The binder covers a surface of MftB, a mycofactocin system protein from Devosia, where exposed strands and loops adjoin a largely hydrophobic patch between helices. It is a nanobody, with CDR2 resting on the strands and a neighbouring loop, and CDR3 running along a strand edge to the helices. All structures and binding outcomes here are computational estimates, and none has been measured.

Target sequence: MTEIAPDTKFSSVDGIEVNRVPDGAMVYQNERERVHFLNPTALIVFELCGLNKTAGEIEAFIADAFGLDVAPTEAVKDCLASLLDEGLVVCAPSSAAP

Starting nanobody: QVQLVESGGGVVQTGDSLMLSCTVSGHTSSIQAVGWFRQTPRKQREFVAAIISSSGRTIYGNSVKGRFTVSRDNAKNMVYLRMNSLKPEDTAVYFCAVNEDEFGVISHESSFDYWGQGTQVTVSS

A model of the two together, with the target as the first chain:
Amino acid sequence: MTEIAPDTKFSSVDGIEVNRVPDGAMVYQNERERVHFLNPTALIVFELCGLNKTAGEIEAFIADAFGLDVAPTEAVKDCLASLLDEGLVVCAPSSAAP
Amino acid sequence: QVQLVESGGGVVQTGDSLMLSCTVSGHTSSIQAVGWFRQTPRKQREFVAAIISSSGRTIYGNSVKGRFTVSRDNAKNMVYLRMNSLKPEDTAVYFCAVNEDEFGVISHESSFDYWGQGTQVTVSS
């Protein structure tokens, strides 16, 4: 089980092509020759990773966008874990740049 | 609870076509996507294809794009995988799977909540 702390910061990954469609996005990883489909809520999570948001910020955004009193923390964490496993996002320290 | 049964696997030759079927039963109202994955002897499960319930949109793994077609018959709760121009590297156990999760990374195996038992496809050279 991948446990993601609320202040874990995410970043985008190079070499990913995103083609938005009405019901989500087609995402292609050129180097790995893999294709994914992100439904609308997973796409929001993915895009927030590209804006270097933390897990907590993503959870709060989702709760606010859907008018929820309680953030769907486990569902967002599961989504982030899937994105990490597929190499679509990474956890990056805020100060580290190669 | 959702139950999945694959059928249509078998032994064929390079260049042949084969159609797999997935019968989806049980509590089907929450299904957001139905996918096909395959397991080869030396690799993790590979995403093959999926159909999105809300739109009927289809997506394909790059290794099968242009050769495989996923389709559905909503009246019968069936999803099909038509496989054309089969190659030895398509040899695998093929699994049908269902996504009910609201946050769906459709192609990642952990996004799929229910799985069939699998059907063997063997392509001889």
């Amino acid at each position: 089980m991948t446990e993601i702390a609320p202040d874990t910061k995410f970043s985008s990954v190079d070499g990913i092509e995103v083609n938005r469609v009405p019901d989500g996005a087609m995402v292609y990883q050129n180097e790995r020759e893999r294709v994914h489909f992100l439904n609308p809520t997973a796409l929001i999570v993915f895009e927030l990773c590209g804006l270097n948001k933390t897990a907590g910020e993503i959870e709060a955004f989702i709760a606010d966008a859907f008018g929820l009193d309680v953030a769907p923390t486990e569902a967002v964490k599961d989504c982030l874990a899937s994105l990490l496993d597929e190499g679509l996002v990474v956890c990056a320290p805020s100060s580290a740049a190669p | 609870q959702v139950q999945l049964v694959e059928s249509g696997g078998g032994v064929v030759q390079t260049g042949d076509s084969l159609m797999l079927s997935c019968t989806v039963s049980g509590h089907t109202s929450s299904i957001q996507a139905v996918g096909w994955f395959r397991q080869t002897p030396r690799k993790q499960r590979e995403f093959v294809a999926a159909i999105i319930s809300s739109s009927g949109r289809t997506i394909y793994g790059n290794s099968v794009k242009g050769r495989f077609t996923v389709s559905r018959d909503n009246a019968k709760n069936m999803v099909y995988l038509r496989m054309n121009s089969l190659k030895p590297e398509d040899t695998a156990v093929y699994f049908c799977a269902v996504n009910e999760d609201e946050f769906g990374v459709i192609s990642h195996e952990s996004s799929f909540d229910y799985w069939g038992q699998g059907t063997q496809v063997t392509v001889s050279s």

Residues are numbered sequentially along each chain, not by an antibody scheme. Each variant is made from and compared with the incumbent, the best design so far.

## Variant 1: R57T, S110D

With R57T and S110D, predicted binding strength shrinks sharply. In the incumbent, CDR2's R57 lies against target V21, D23 and F37 and forms a salt bridge with D23, while CDR3's S110 hydrogen-bonds to target S82. Threonine cannot supply that charge pairing, but the variant has no reliable pose, and either mutation could be responsible.

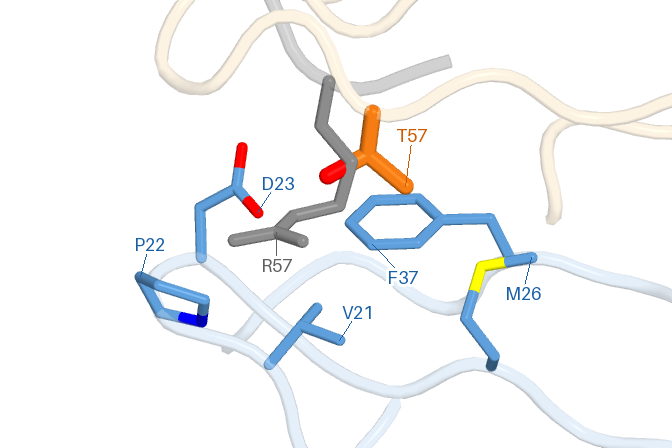
R57T beside target V21, D23 and F37, with the old side chain gray, the new one orange and target residues blue. Here and below, any dashes link polar atoms that lie close in one sampled model; the text follows the consensus of the predictions, so the two can differ.

## Variant 2: R57V, E102Y, I106V, S111N

The binder receives R57V, E102Y, I106V and S111N, and the predicted outcome is a decline. V57 gives up the arginine's charge, and V106 shortens a side chain resting on target F37. Binder E102 bonds to target N39 and T41 through its backbone, while S111 only grazes target S82. The new contacts are uncertain, and the four effects cannot be separated.

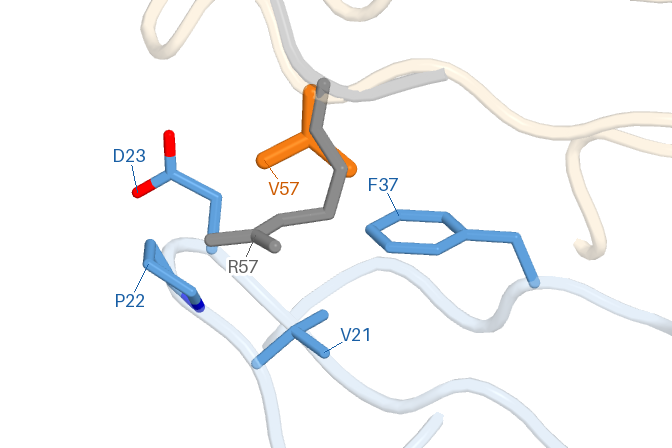
R57V near target V21, P22, D23 and F37.

## Variant 3: F103D, H108R

Modelling says F103D with H108R greatly weakens the interface. CDR3's F103 sits among target T41, V45, I62, A75, V76 and C79, and binder H108 lies against target S82, D85 and E86. No dependable pose emerges, but a carboxylate in the ring's mostly nonpolar site would probably be costly.

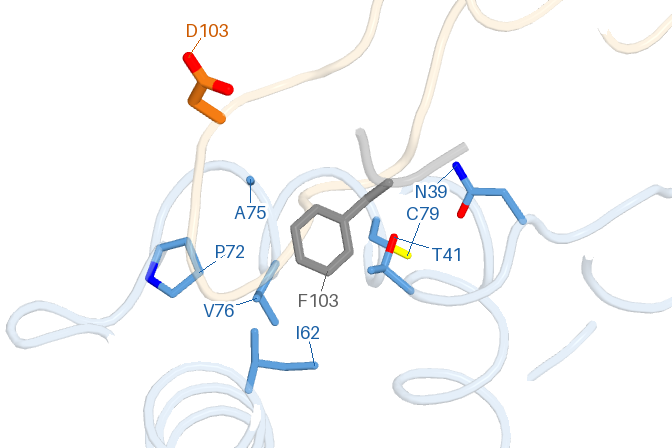
F103D overlaid on the incumbent's pose, among target T41, I62, V76 and C79.

## Variant 4: S107H, S110P

For the S107H, S110P variant, expected binding strength falls steeply. CDR3's S107 hydrogen-bonds to target H36 and the backbone of target V35. Histidine may be too bulky there, while proline removes a hydroxyl and constrains the loop, though the pose is too uncertain to confirm either explanation.

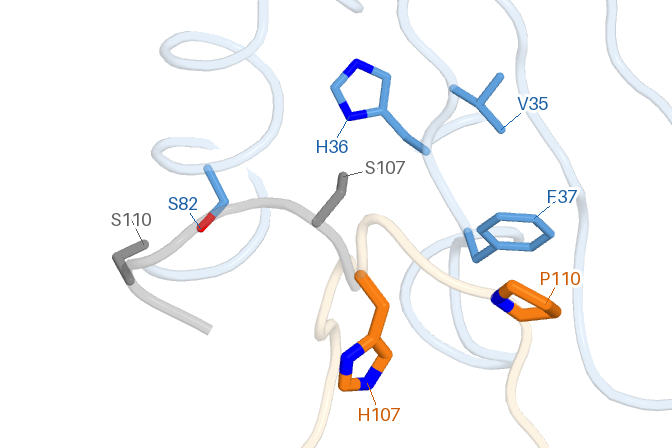
S107H and S110P with target V35, H36, F37 and S82.

## Variant 5: R57T, V105I

R57T is paired with V105I, and computed binding declines. Binder V105 nestles against target L38, S82 and L83; how isoleucine fits there is unresolved. Losing the arginine's salt bridge is again a plausible cost. The drop is smaller than in variant 1, suggesting that S110D adds harm there or V105I compensates here.

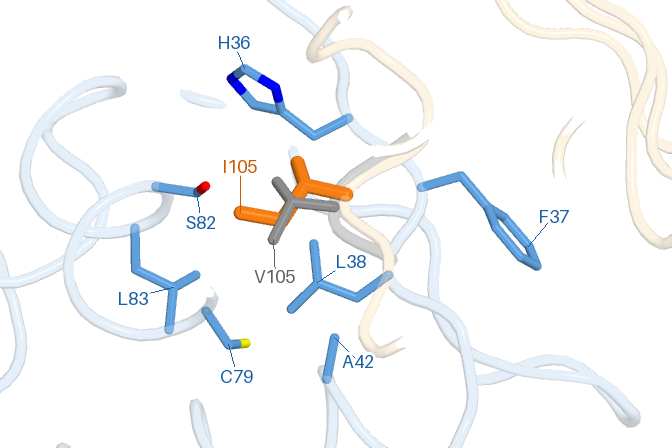
V105I among target L38, A42, S82 and L83.

## Variant 6: S55G, F103L, S107P, S110G

The model has S55G, F103L, S107P and S110G weakening the interface severely. The three serines' hydroxyls, which bond to target D23, V35, H36 and S82, disappear, and leucine offers the helical patch less surface than phenylalanine. With four mutations and no trustworthy placement, none can be singled out.

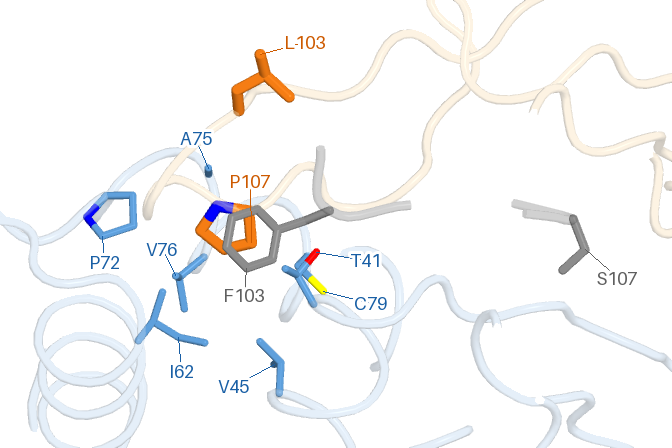
F103L and S107P overlaid on the incumbent's pose, with target T41, V45, I62 and V76.

## Variant 7: F103Q

With F103Q alone, predicted binding strength drops far below the incumbent's. The ring's contacts with the target helices give way to no settled binding mode. Glutamine is flexible and polar, so the likely cause is the loss of a large hydrophobic anchor.

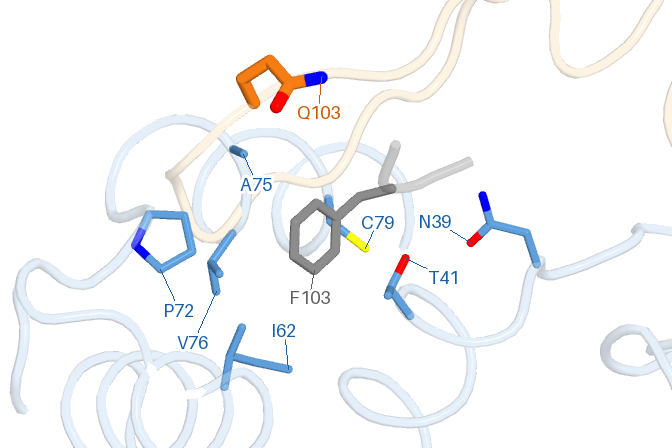
F103Q overlaid on the incumbent's pose, near target T41, I62, A75 and C79.

## Variant 8: I59V, F103I, I106M, S110L

The mutations are I59V, F103I, I106M and S110L, and the modelled result is a steep decline. In the incumbent, CDR2's I59 touches target M26 and joins binder I106 against target F37. The variant cannot be placed reliably. All four replacements are nonpolar, which hints that hydrophobicity without the matching shape is insufficient.

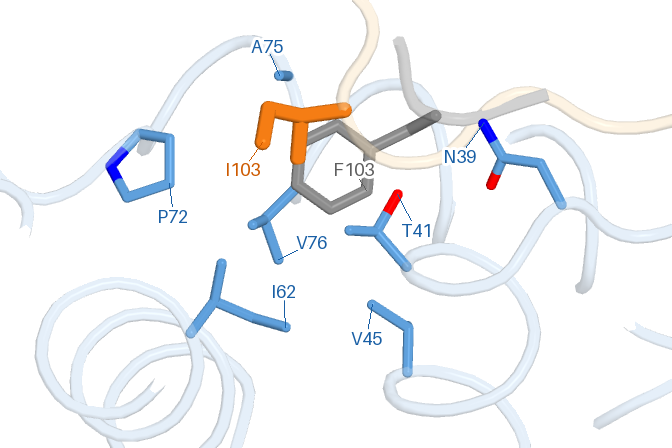
F103I among target T41, V45, I62 and V76.

## Variant 9: S107T

Modelling says S107T strengthens the interface, and this variant replaces the starting design as incumbent. Threonine keeps the hydrogen bond to target H36, but loses serine's packing there and its bond to target V35. Nearby, binder E102 trades its backbone bonds to target N39 and T41 for a side-chain bond and packing with T41, and binder F103 gains a backbone bond to N39. The branched side chain may help by subtly reshaping CDR3.

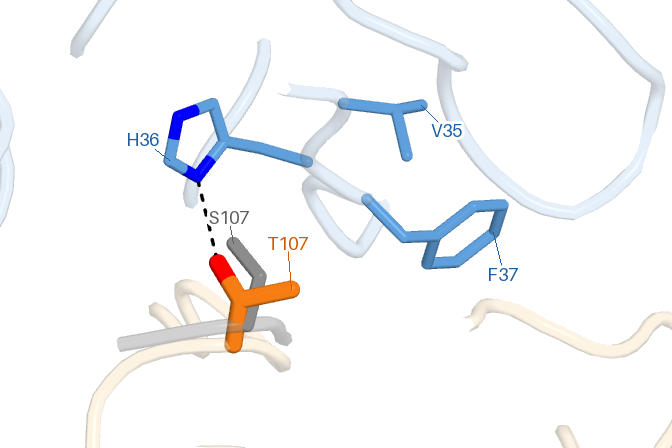
S107T beside target V35, H36 and F37.

## Variant 10: D101N, E102D

For the D101N, E102D variant, predicted binding strength grows, and both mutations are carried forward. Binder position 101 only brushes target N39 before and after. The shorter D102 still rests on target T41 but no longer hydrogen-bonds to it. These contacts do not explain the gain.

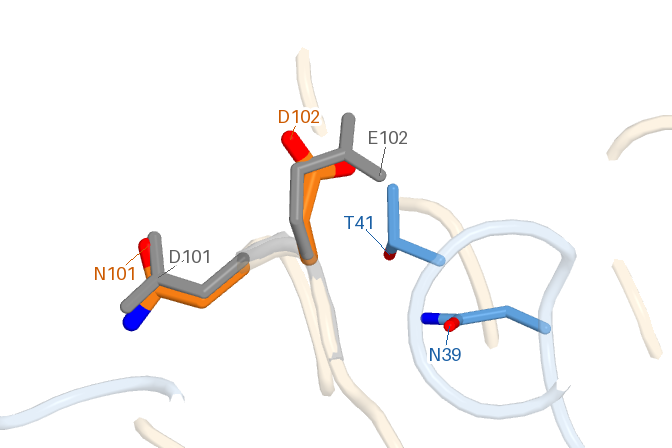
E102D and D101N beside target N39 and T41.

## Variant 11: S55G, N101D, G104S, S110G

The binder takes S55G, N101D, G104S and S110G, and the computed outcome is an improvement, making this the incumbent. The restored D101 gains a backbone hydrogen bond to target N39, and S104 preserves glycine's backbone bonds to that residue. Binder H108 switches its hydrogen bond from target D85 to E86. The new glycines give up bonds to target D23 and S82, which therefore seem dispensable, although no single mutation can be credited.

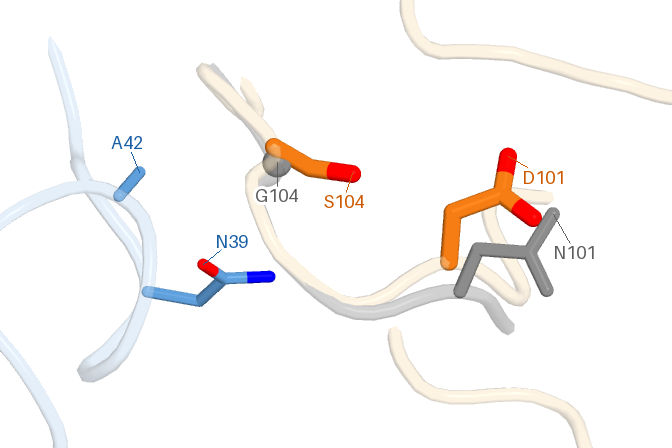
G104S and N101D with target N39 and A42.

## Variant 12: D101G, H108M

According to the model, D101G with H108M weakens the interface greatly. Methionine cannot reproduce histidine's hydrogen bond to target E86, and glycine may loosen the backbone that meets target N39. Both explanations are tentative, since the variant finds no convincing pose.

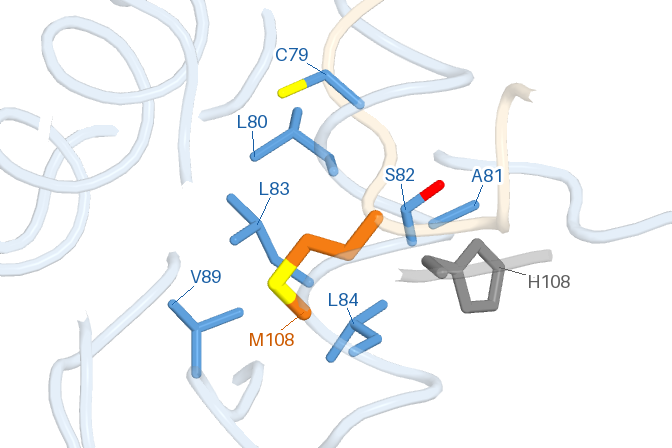
H108M overlaid on the incumbent's pose, near target C79, S82 and L83.

## Variant 13: F103N

With F103N, expected binding strength shrinks drastically. The incumbent's ring fills the helical patch and also reaches target P72. Asparagine is smaller and polar, and yields no reliable arrangement. Like F103Q, this isolated mutation points to a need for nonpolar bulk.

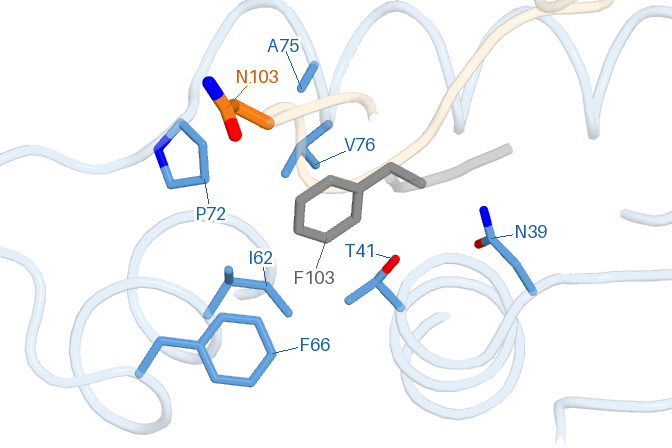
F103N overlaid on the incumbent's pose, among target I62, F66, P72 and V76.

## Variant 14: R57E, I106T

R57E and I106T are introduced, and predicted binding declines. E57 still touches target V21 but puts a negative charge near target D23. T106 loses isoleucine's packing and backbone pairing with target F37, instead bonding to target H36 and touching E86. The pose shifts: binder Q32 and S54 pick up target F37 and D23 respectively, while binder I59, D101 and D102 lose contacts. Charge repulsion and disrupted strand pairing may both contribute.

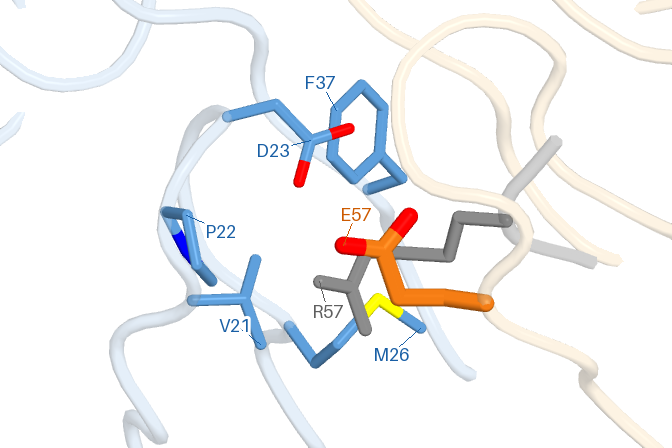
R57E near target V21, D23 and F37.

## Variant 15: Q32D, F103R, T107M, H108R

Modelling says Q32D, F103R, T107M and H108R together leave the interface far weaker. CDR1's Q32 only skims target N39, but the other positions hold substantial contacts. R103 brings charge to the hydrophobic patch, and M107 lacks the hydroxyl that bonds to target H36. Either could matter, but the new contacts remain unknown.

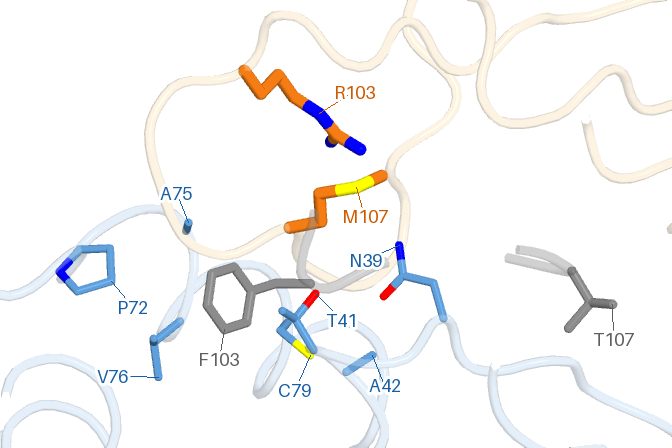
F103R and T107M overlaid on the incumbent's pose, with target T41, P72, V76 and C79.

## Variant 16: R57N

For R57N, computed binding strength shrinks. Asparagine loses the salt bridge to target D23 and scarcely reaches target V21 and F37. Binder S54 now leans on D23, apparently without making up the difference. This single mutation suggests that arginine's reach and charge are valuable, consistent with the earlier replacements here.

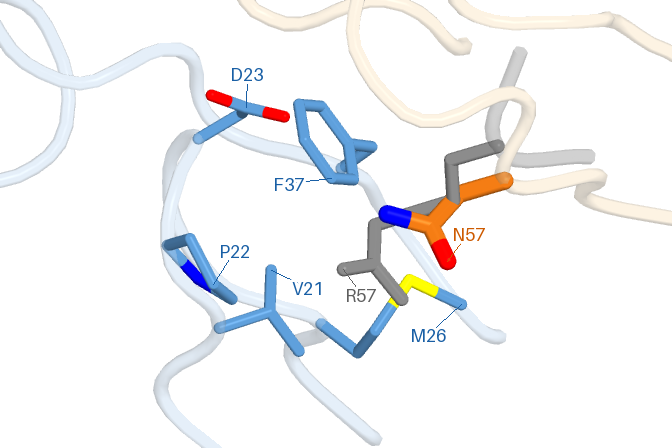
R57N beside target V21, D23, M26 and F37.

## Variant 17: F103Y, S104R, I106V, T107L

The binder acquires F103Y, S104R, I106V and T107L, with a large predicted decline. Tyrosine adds a hydroxyl at the hydrophobic patch, arginine adds bulk where the backbone meets target N39, and leucine cannot keep threonine's bond to target H36. Without a credible pose, the cause stays open.

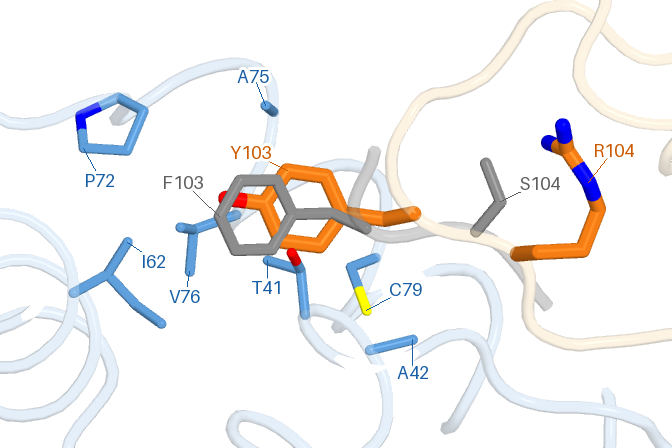
F103Y and S104R with target T41, A42, I62 and V76.

## Variant 18: S54Y, R57K, F103Y, T107Y

In the model, S54Y, R57K, F103Y and T107Y weaken the interface severely. Lysine retains the positive charge, but large rings replace binder S54, at the fringe of target D23, and T107, against target H36. Crowding is plausible, though the pose is unresolved. F103Y again comes with other mutations, so its own cost is unknown.

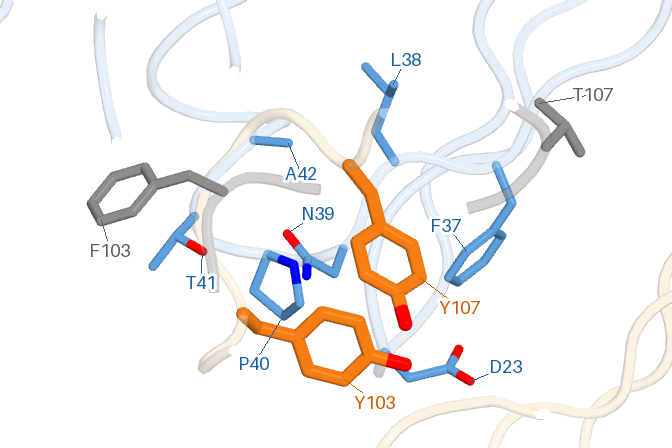
F103Y and T107Y overlaid on the incumbent's pose, with target F37, L38, N39 and T41.

## The resulting design

Variant 11 is the best overall, with a confidently modelled interface and far better predicted binding than the start. It carries S55G, E102D, G104S, S107T and S110G, with position 101 back at aspartate.

Final sequence: QVQLVESGGGVVQTGDSLMLSCTVSGHTSSIQAVGWFRQTPRKQREFVAAIISSGGRTIYGNSVKGRFTVSRDNAKNMVYLRMNSLKPEDTAVYFCAVNEDDFSVITHEGSFDYWGQGTQVTVSS

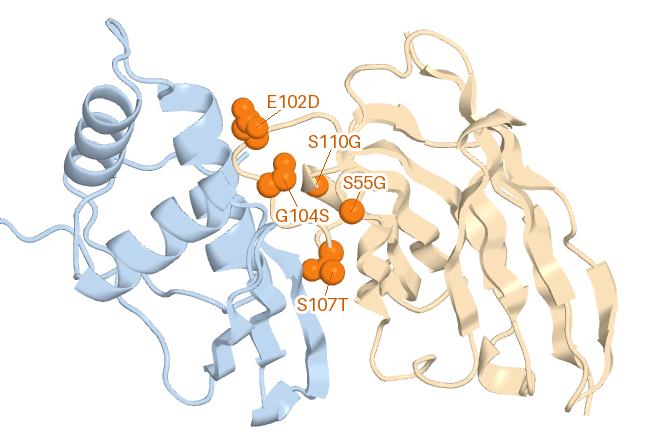
The final complex, with the target pale blue, the binder pale orange and side chains that differ from the start as orange spheres.

The predictions favor phenylalanine at binder position 103, seated in the patch around target V45, I62 and V76. Polar amides there are very costly on their own, and every other replacement tried also fares badly, though only in combinations. They also favor arginine at 57, which pairs with target D23 while lying across target V21 and F37; shorter neutral or acidic residues are best avoided.

Around these anchors, the modelled interface uses aliphatic side chains: binder I52, I59 and I106 on target F37, and V105 against target L38 and L83. The backbones of binder 104 and 106 pair with target N39 and F37. Threonine is preferred to serine at 107, beside target H36, and histidine at 108 supplies a hydrogen bond to target E86, while positions 55 and 110 can do without side chains. Combinations that put bulky residues or proline at 107, or replace H108, are all predicted to bind far worse.